# Building a minibinder against a DUF3313 domain-containing protein

An arginine on a target helix gives this site its character. Its long side chain ends in a positive charge, yet its neighbors along the helix are a valine and a leucine, so a binder has to satisfy charge and grease side by side. The target is a DUF3313 domain-containing protein from a Pseudomonadota bacterium, and the binder is a 79-residue helical minibinder. The structures and binding outcomes described here all come from computation; no assay has tested them.

Target sequence: MRFVLAAASLAALAFAQTASAQSVTLAPVSFAPEFQARVDNDIGADQGDVLRARVQRAIGAALARRGASVVAGAPVTIEVDVVNAVPNRVTVQQLRSRYTLDAGPTVQLGGADLHAVLRGSNGTTLAEVVYRRYDYDFTDIVGPPAMWTSADRTIARFAERVADAYVAQTGAR

Starting binder sequence: GPEEVFKFLDEQSEKLSQKELSVLVKGAAKMLEKGKGQSYEDFIKLLKEAAKESGLDVDLDEIKDIIEEVYEKAKKALQ

The predicted pose of the binder on its target:
Amino acid sequence: MRFVLAAASLAALAFAQTASAQSVTLAPVSFAPEFQARVDNDIGADQGDVLRARVQRAIGAALARRGASVVAGAPVTIEVDVVNAVPNRVTVQQLRSRYTLDAGPTVQLGGADLHAVLRGSNGTTLAEVVYRRYDYDFTDIVGPPAMWTSADRTIARFAERVADAYVAQTGAR
Amino acid sequence: GPEEVFKFLDEQSEKLSQKELSVLVKGAAKMLEKGKGQSYEDFIKLLKEAAKESGLDVDLDEIKDIIEEVYEKAKKALQ
């Protein structure tokens, strides 16, 4: 009789911890001021929106692979800042602004610099994730790149690190 | 408006080579600058002009569907 009560208590605690660790809030992705200016004045707002969506999607997917869902109002909030990103192709806005120029390089080296902060419900910093990677030469680019091919690889690796940091802080699977 | 044309080209950019995208952006800009009354054939001429000015060799037949949509959006923007 005494051992049965202890077992039931442990099972309840384990279940509660698992449920608590499955939800996280993702704040809207922000751009650092200097990069925001490059988006507004050069890269183009539409490509900025594409990039935000790619970051949000990558983080959501990495969290989902670890059993966590993005919801509003969860105890932990992930705040993400894109410090810099470089597209692999000349954008439509750049072409519009420079339409009398020769066609730019077909391919350029790309990448990104990303920063995340995991915050508790009281605003305390639980963890920071910083990841930057830029391609060093064109051997890292296989075939014709899309607009954000190199940045997407950096974003994917960053998202894995963010999800790992979340698991480490919360005990989610 | 004219912004809808370039927004469409941004959305289609992954289906286009950099050369094709450059010619389409320049050709669309030329049509919008010329104003109302441009036929589809006039737009094809502007695309060939843009390609020649840029020294680019672009097969317009391979991207015909996108060219048609750009033309219709540019024509609508000029109404």
């Amino acid at each position: 009789m005494r051992f049965v009560l202890a077992a039931a208590s442990l099972a309840a605690l384990a279940f509660a911890q698992t449920a608590s660790a499955q939800s996280v809030t993702l704040a809207p992705v922000s751009f650092a001021p200097e990069f925001q200016a490059r988006v507004d004045n050069d890269i183009g707002a539409d490509q900025g929106d594409v990039l935000r969506a790619r970051v949000q999607r990558a983080i959501g997917a990495a969290l989902a692979r670890r059993g966590a869902s993005v919801v509003a109002g969860a105890p932990v909030t992930i705040e993400v800042d894109v410090v810099n990103a470089v597209p692999n192709r000349v954008t439509v806005q750049q072409l519009r602004s420079r339409y009398t120029l020769d066609a730019g390089p077909t391919v350029q080296l790309g990448g990104a610099d990303l920063h995340a902060v995991l915050r508790g419900s009281n605003g305390t910093t639980l963890a920071e994730v910083v990841y930057r990677r830029y391609d060093y030469d064109f051997t890292d680019i296989v075939g014709p790149p899309a607009m954000w091919t190199s940045a997407d690889r950096t974003i994917a690796r960053f998202a894995e690190r963010v999800a790992d940091a979340y698991v480490a802080q919360t005990g989610a699977r | 408006g004219p912004e809808e044309v370039f927004k469409f080209l941004d959305e289609q950019s992954e289906k286009l080579s950099q050369k094709e995208l450059s010619v389409l952006v320049k050709g669309a800009a030329k049509m919008l600058e010329k104003g109302k009354g441009q036929s589809y054939e006039d737009f094809i001429k502007l695309l060939k002009e843009a390609a020649k000015e840029s020294g680019l060799d672009v097969d317009l037949d391979e991207i015909k569907d996108i060219i048609e949509e750009v033309y219709e959006k540019a024509k609508k923007a000029l109404q």

The arginine is target R96, and its greasy neighbors are V92 and L95. In the starting model, binder helices 1 and 2 cover them. From helix 1, E3 forms a salt bridge with R96, F6 lies against V92 and R96, and K7 pairs with target D46. From helix 2, L21 and V25 cover V92 and L95. Between the helices, the backbones of S13 and L16 hydrogen-bond to target R89. Each step below changes the parent sequence, meaning the best design so far.

## Helices 1 and 2 over V92 and R89

The first step was F6M/Q18W/L21F, and the variant is expected to bind less well than the parent sequence, which stayed in place. Q18, at the start of helix 2, had hydrogen-bonded to R89 and to the backbone of V90. In the new model, W18 lay instead against V107, F138, I141 and V142, and the whole binder took a different pose. The larger aromatic side chains probably favored another greasy surface, though the three substitutions cannot be separated.

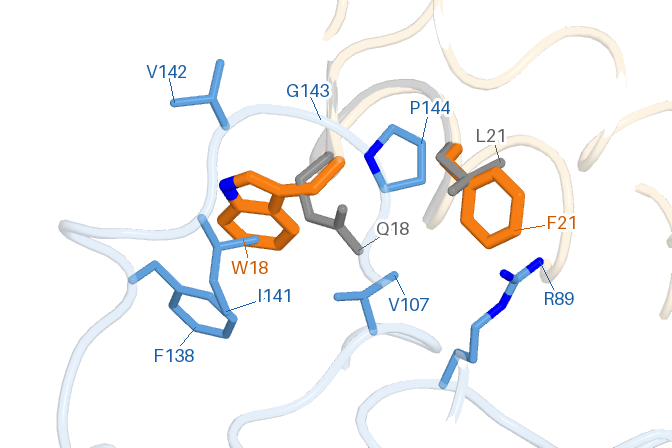
Q18W and L21F near target residues V107, F138, I141, V142 and P144, with the old side chains gray, the new ones orange and the target blue, and the old binder laid onto the new pose. Only one of the repeated predictions is pictured each time, with dashes for its possible hydrogen bonds; the description keeps to bonds found in a majority of the models.

Next came L9R/D10F/L16W. The modelled grip of this variant on the target loosened greatly, and the parent sequence was kept. L9 had only grazed V92, while D10 had hydrogen-bonded to Q47 and touched V92 despite sitting near the like-charged D46. The model gave no trustworthy placement for the variant, so its new contacts can't be read. One likely problem is that R9 brings a charge toward greasy V92.

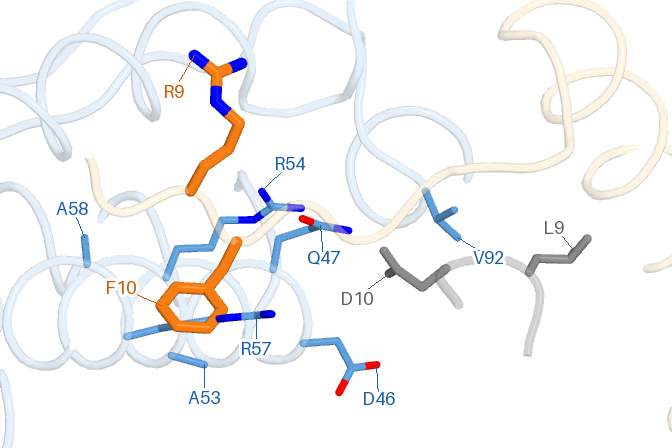
D10F and L9R near target residues D46, Q47 and V92, with the variant laid onto the earlier design's pose.

## Helix 2 near R96 and Y99

A29L was tried alone. It is through this substitution that the binder was modified, and its predicted affinity for the target rose, so A29L was carried forward. Alanine at this position in helix 2 had no steady contact with the target. Leucine reached far enough to brush R96, and its larger greasy surface is a plausible reason for the gain, although the contact is slight.

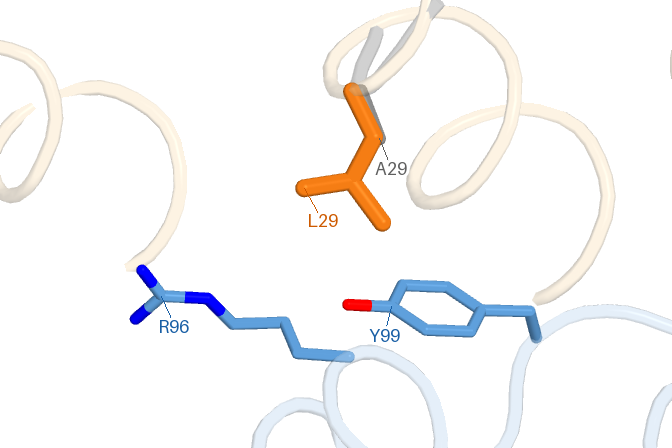
A29L near target residues R96 and Y99.

## The turn at R89

With L29 in place, the next step was E3Q/Q18M/L21V. The computed consequence for complex formation was a large loss, and the parent sequence stood. E3 had paired with R96, Q18 had bonded to R89 and the V90 backbone, and L21 had covered V92 and L95. No reliable pose emerged to show what replaced them. Glutamine is neutral, so Q3 could not keep the salt bridge, but any of the three changes may have mattered.

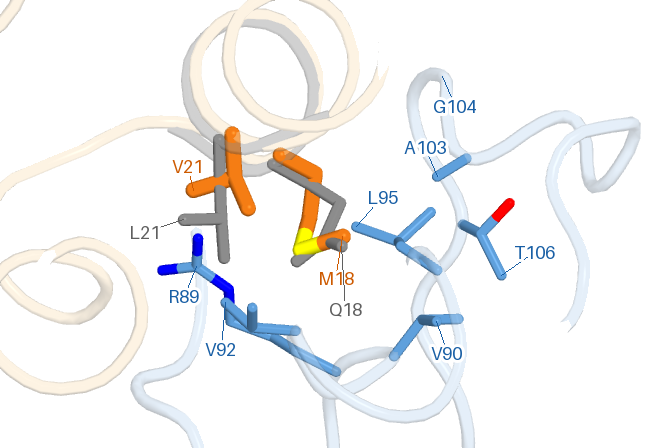
Q18M and L21V near target residues R89, V90, V92 and L95.

The following step, F6I/L16Q/Q18K, should bind the target far less tightly than the running best, according to the prediction, and was not kept. F6 had rested on V92 and R96, and L16 had met R89 through its backbone. Again the variant's pose was too uncertain to interpret. A likely contributor is K18, which would place a positive charge near the positive R89.

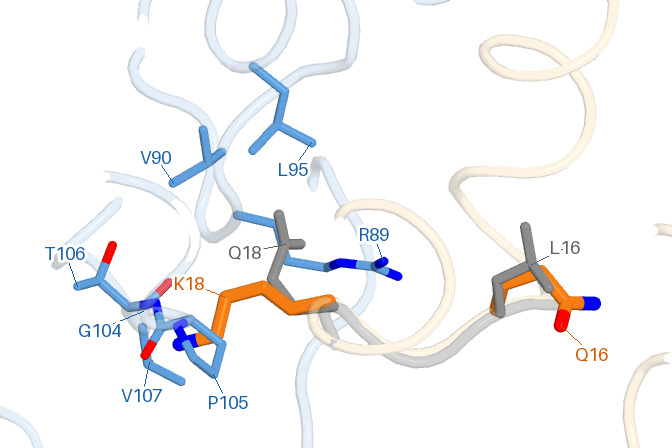
Q18K and L16Q near target residues R89, V90 and P105, with the variant laid onto the earlier design's pose.

Then D10R/L16D/K19Y was tested. Introducing these substitutions sharply lowered the binder's predicted affinity, leaving the parent sequence unchanged. K19 had touched P105 from helix 2. On charge alone, R10 might have been expected to suit D46 better than D10 did. With no dependable pose and three changes at once, the contacts do not explain the loss.

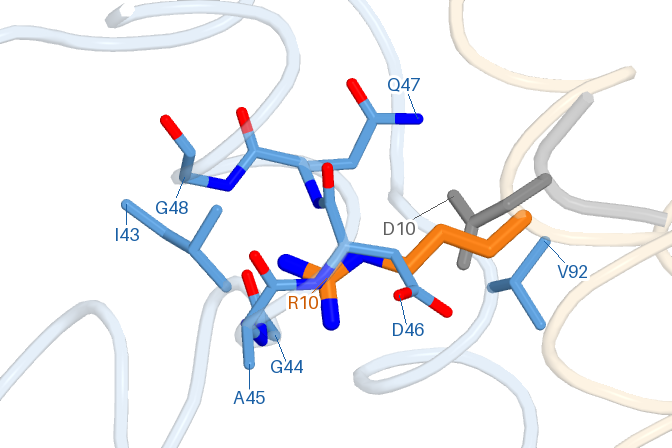
D10R near target residues D46, Q47 and V92, with the variant laid onto the earlier design's pose.

## Helices 2 and 3 by the P105 loop

E11K/S22T/S54L changed one residue in each of the first three helices. The combination is expected to improve binding, and all three substitutions joined the parent sequence. S22 had touched L95; T22 touched both L95 and P105, perhaps because threonine carries an extra methyl group. L54 just reached D102, while position 11 had no steady target contact before or after. A few contacts made by D10, Q18 and V25 disappeared, and the step does not show which substitution brought the gain.

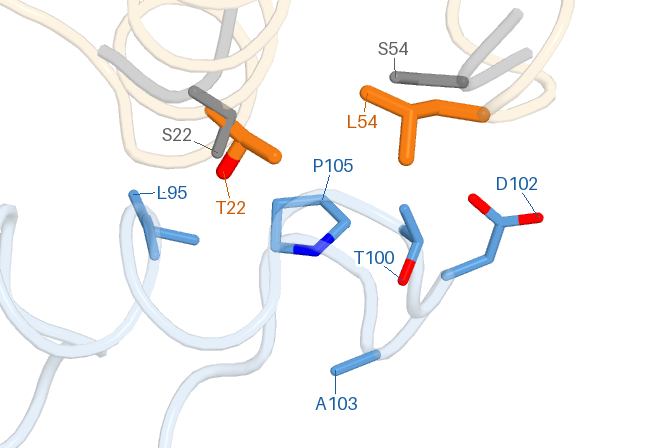
S22T and S54L near target residues L95, D102 and P105.

## The A146 edge, helix 2 and helix 4

In the updated parent model, E14 lay against A146 and hydrogen-bonded to the backbone of M147, while L29 rested on Y99. The step E14D/L29A/E33D loosened the predicted grip on the target, so none of it was kept. D14 held both of E14's contacts and added a salt bridge with R54. A29 lost the contact with Y99, which fits the earlier gain from A29L, although E14D and E33D may also have contributed.

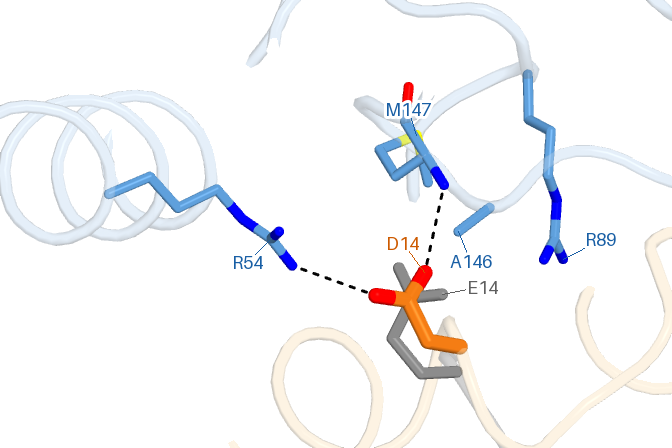
E14D near target residues R54, R89, A146 and M147.

D65P altered helix 4, away from the target. It is through this substitution that the binder was modified, and its predicted affinity held steady; the parent sequence was retained. Neither D65 nor P65 had a steady target contact. Proline often disturbs helices, but any such effect here did not register at the interface, where L29 gained contact with R96.

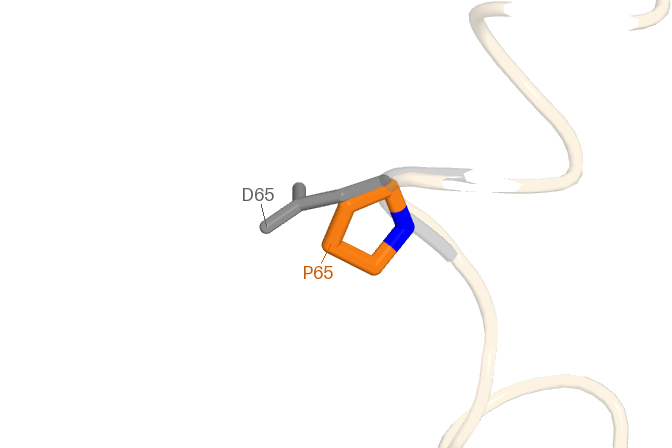
D65P in helix 4, with no target residue close enough to be drawn.

Next, E14D/L29I/E33K was tried. The computed consequence for complex formation was a large loss, and the parent sequence remained. D14 again kept E14's contacts and gained the salt bridge with R54. I29 no longer rested on Y99 and only skimmed R96, so a greasy side chain of similar size did not reproduce leucine's contact. Position 33 touched nothing steadily, and the contacts do not account for the size of the drop.

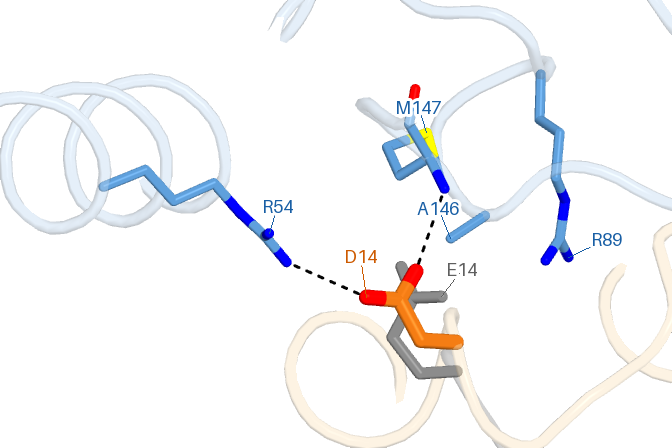
E14D near target residues R54, R89, A146 and M147.

L60F, also in helix 4, should bind the target about as well as the running best, by prediction, and was not carried forward. Leucine had no steady contact with the target, and neither did phenylalanine. The larger aromatic ring therefore had no target surface to exploit.

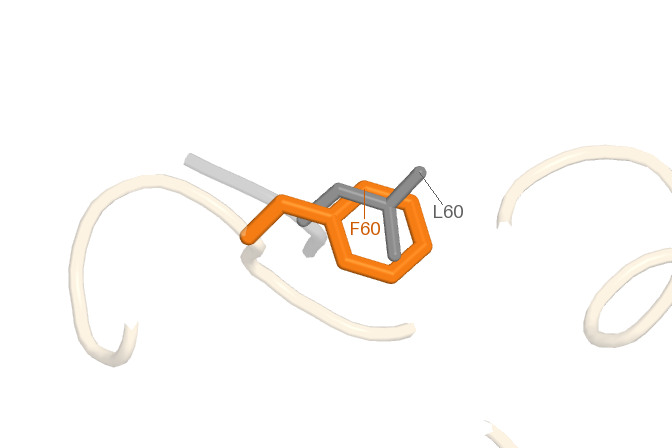
L60F in helix 4, with no target residue close enough to be drawn.

## From D46 to the P105 loop

D10E/E14P/Q18Y returned to helix 1 and the start of helix 2. Introducing it greatly lowered the predicted affinity, and the parent sequence stayed. E10 kept its bond to Q47 and added one to the V92 backbone. P14, however, lost E14's contacts with A146 and M147, and Y18 gave up the hydrogen bonds to R89 and the V90 backbone for one to the G104 backbone. Proline cannot supply glutamate's acidic side chain, a likely part of the loss, but the shares are unresolved.

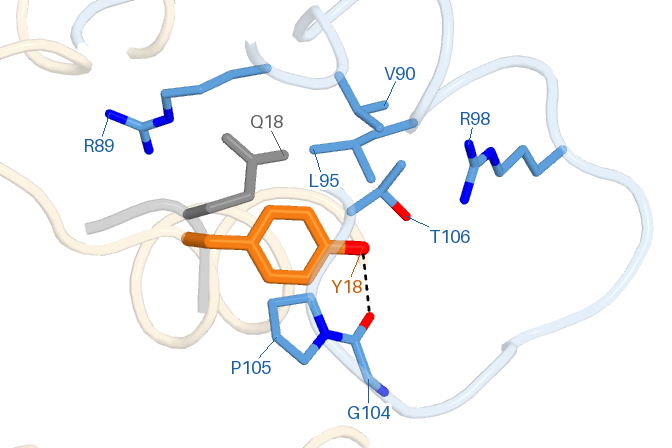
Q18Y near target residues R89, V90, G104 and P105.

The step S13N/L21M/L56W is expected to weaken binding, and it was set aside. N13 kept the backbone hydrogen bond to R89. W56 still met P105 and added G104, but M21 touched V92 without L95. That lost greasy contact may have contributed, though the step cannot isolate it.

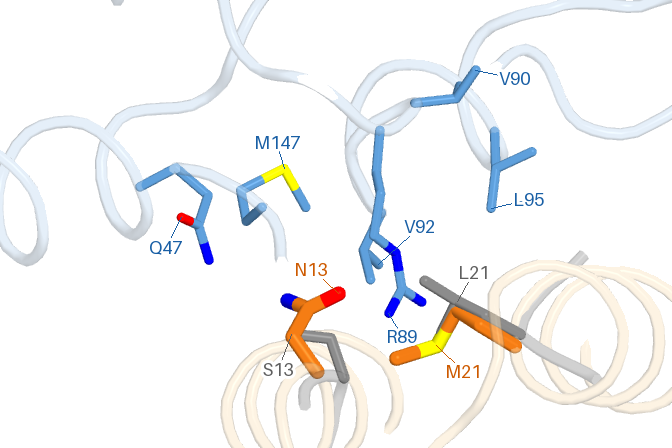
L21M and S13N near target residues R89, V92 and L95.

## Helix 2 along L95 and Y99

T22I/K26L/L54V came next. The modelled grip on the target loosened severely, and the parent sequence was kept. I22 retained L95 but lost P105. K26 had lain along Y99, whereas L26 moved to L101; V54 also brushed L101 instead of D102. Q18 lost its bond to the V90 backbone. More grease did not help this combination, but it does not reveal which substitution did the harm.

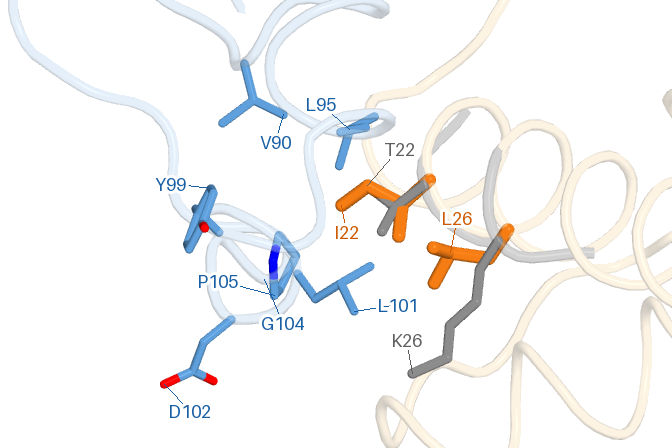
T22I and K26L near target residues L95, Y99, L101 and P105.

T22I was then tested alone. It is through this single substitution that the binder was modified, and its predicted affinity fell far, so T22 remained. I22 touched L95 and L101 but not P105, while E14 and Q18 lost their bonds to the M147 and V90 backbones. Isoleucine's greater bulk may have shifted the fit. This result could account for much of the preceding loss, without clearing K26L or L54V.

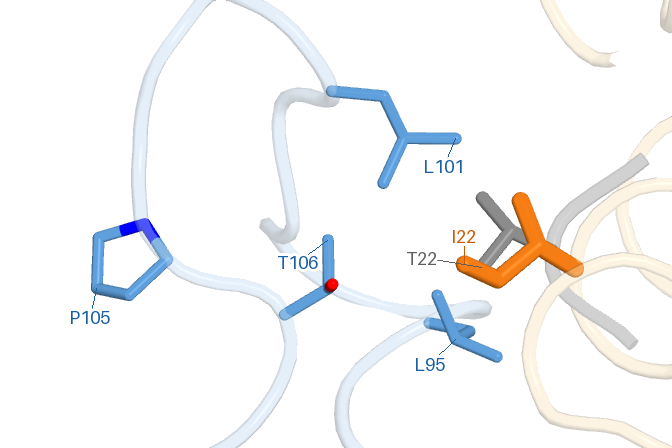
T22I near target residues L95, L101, P105 and T106.

## The D46 end and the center of helix 2

For D10T/E14P/E33D, the computed consequence for complex formation was a loss, and the parent sequence was unchanged. T10 removed the like charge facing D46, but it also lost D10's hydrogen bond to Q47 and its contact with V92. P14 again lacked E14's contacts, and the K7 salt bridge with D46 vanished. Relieving one charge clash was evidently not enough to offset the rest.

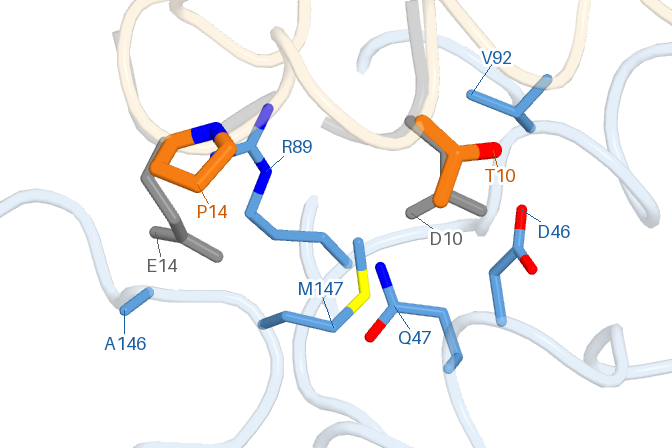
D10T and E14P near target residues D46, Q47, V92, A146 and M147.

V25F, tested alone, should bind the target far less tightly than the running best, by prediction, and was rejected. F25 touched the same L95 and R96 as valine had. Around it, though, K7 lost its salt bridge with D46 and L21 lost L95. The larger ring may have crowded its surroundings; its own contacts do not explain the result.

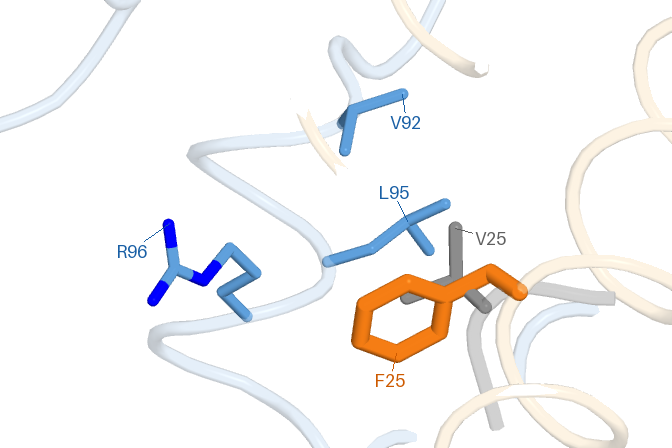
V25F near target residues V92, L95 and R96.

## The finished complex

The best design carries A29L, E11K, S22T and S54L, and its predicted binding is far better than that of the starting design. The model of its interface is confident.

Final binder sequence: GPEEVFKFLDKQSEKLSQKELTVLVKGALKMLEKGKGQSYEDFIKLLKEAAKELGLDVDLDEIKDIIEEVYEKAKKALQ

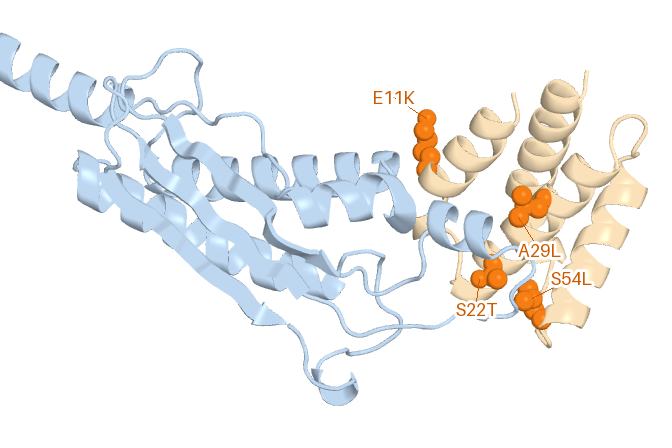
The whole final complex, with the target pale blue, the binder pale orange and the side chains that differ from the start shown as orange spheres.

## What this target wants from a binder

The predictions favor a greasy strip on helix 2, matched closely in size to the target. Leucine at 21 covers V92 and L95, and compact valine at 25 meets L95 and R96. V25F was harmful on its own, while the replacements at 21 were tested only in combinations. Position 29 favors leucine over alanine, as A29L showed alone; isoleucine appeared only in a losing combination.

Position 22 favors a small side chain. Threonine, which arrived in a winning combination, reaches L95 and P105, and isoleucine alone was much worse. Filling this spot with more grease is best avoided.

Around the strip, polar and charged partners seem worth keeping: E3 for R96, K7 for D46, Q18 for R89 and the V90 backbone, and E14 for the M147 backbone. Every replacement tried at 3, 14 and 18 belonged to a losing combination, so the evidence there is suggestive. The same holds for F6 against V92 and R96, and for D10, which stays despite its like-charged neighbor D46.

The predictions also advise against judging a substitution by its own contacts alone, since V25F kept its contacts and still lost badly. Far from the interface, at positions 60 and 65, single changes made little predicted difference, so design effort is better spent on the two helices that face the target.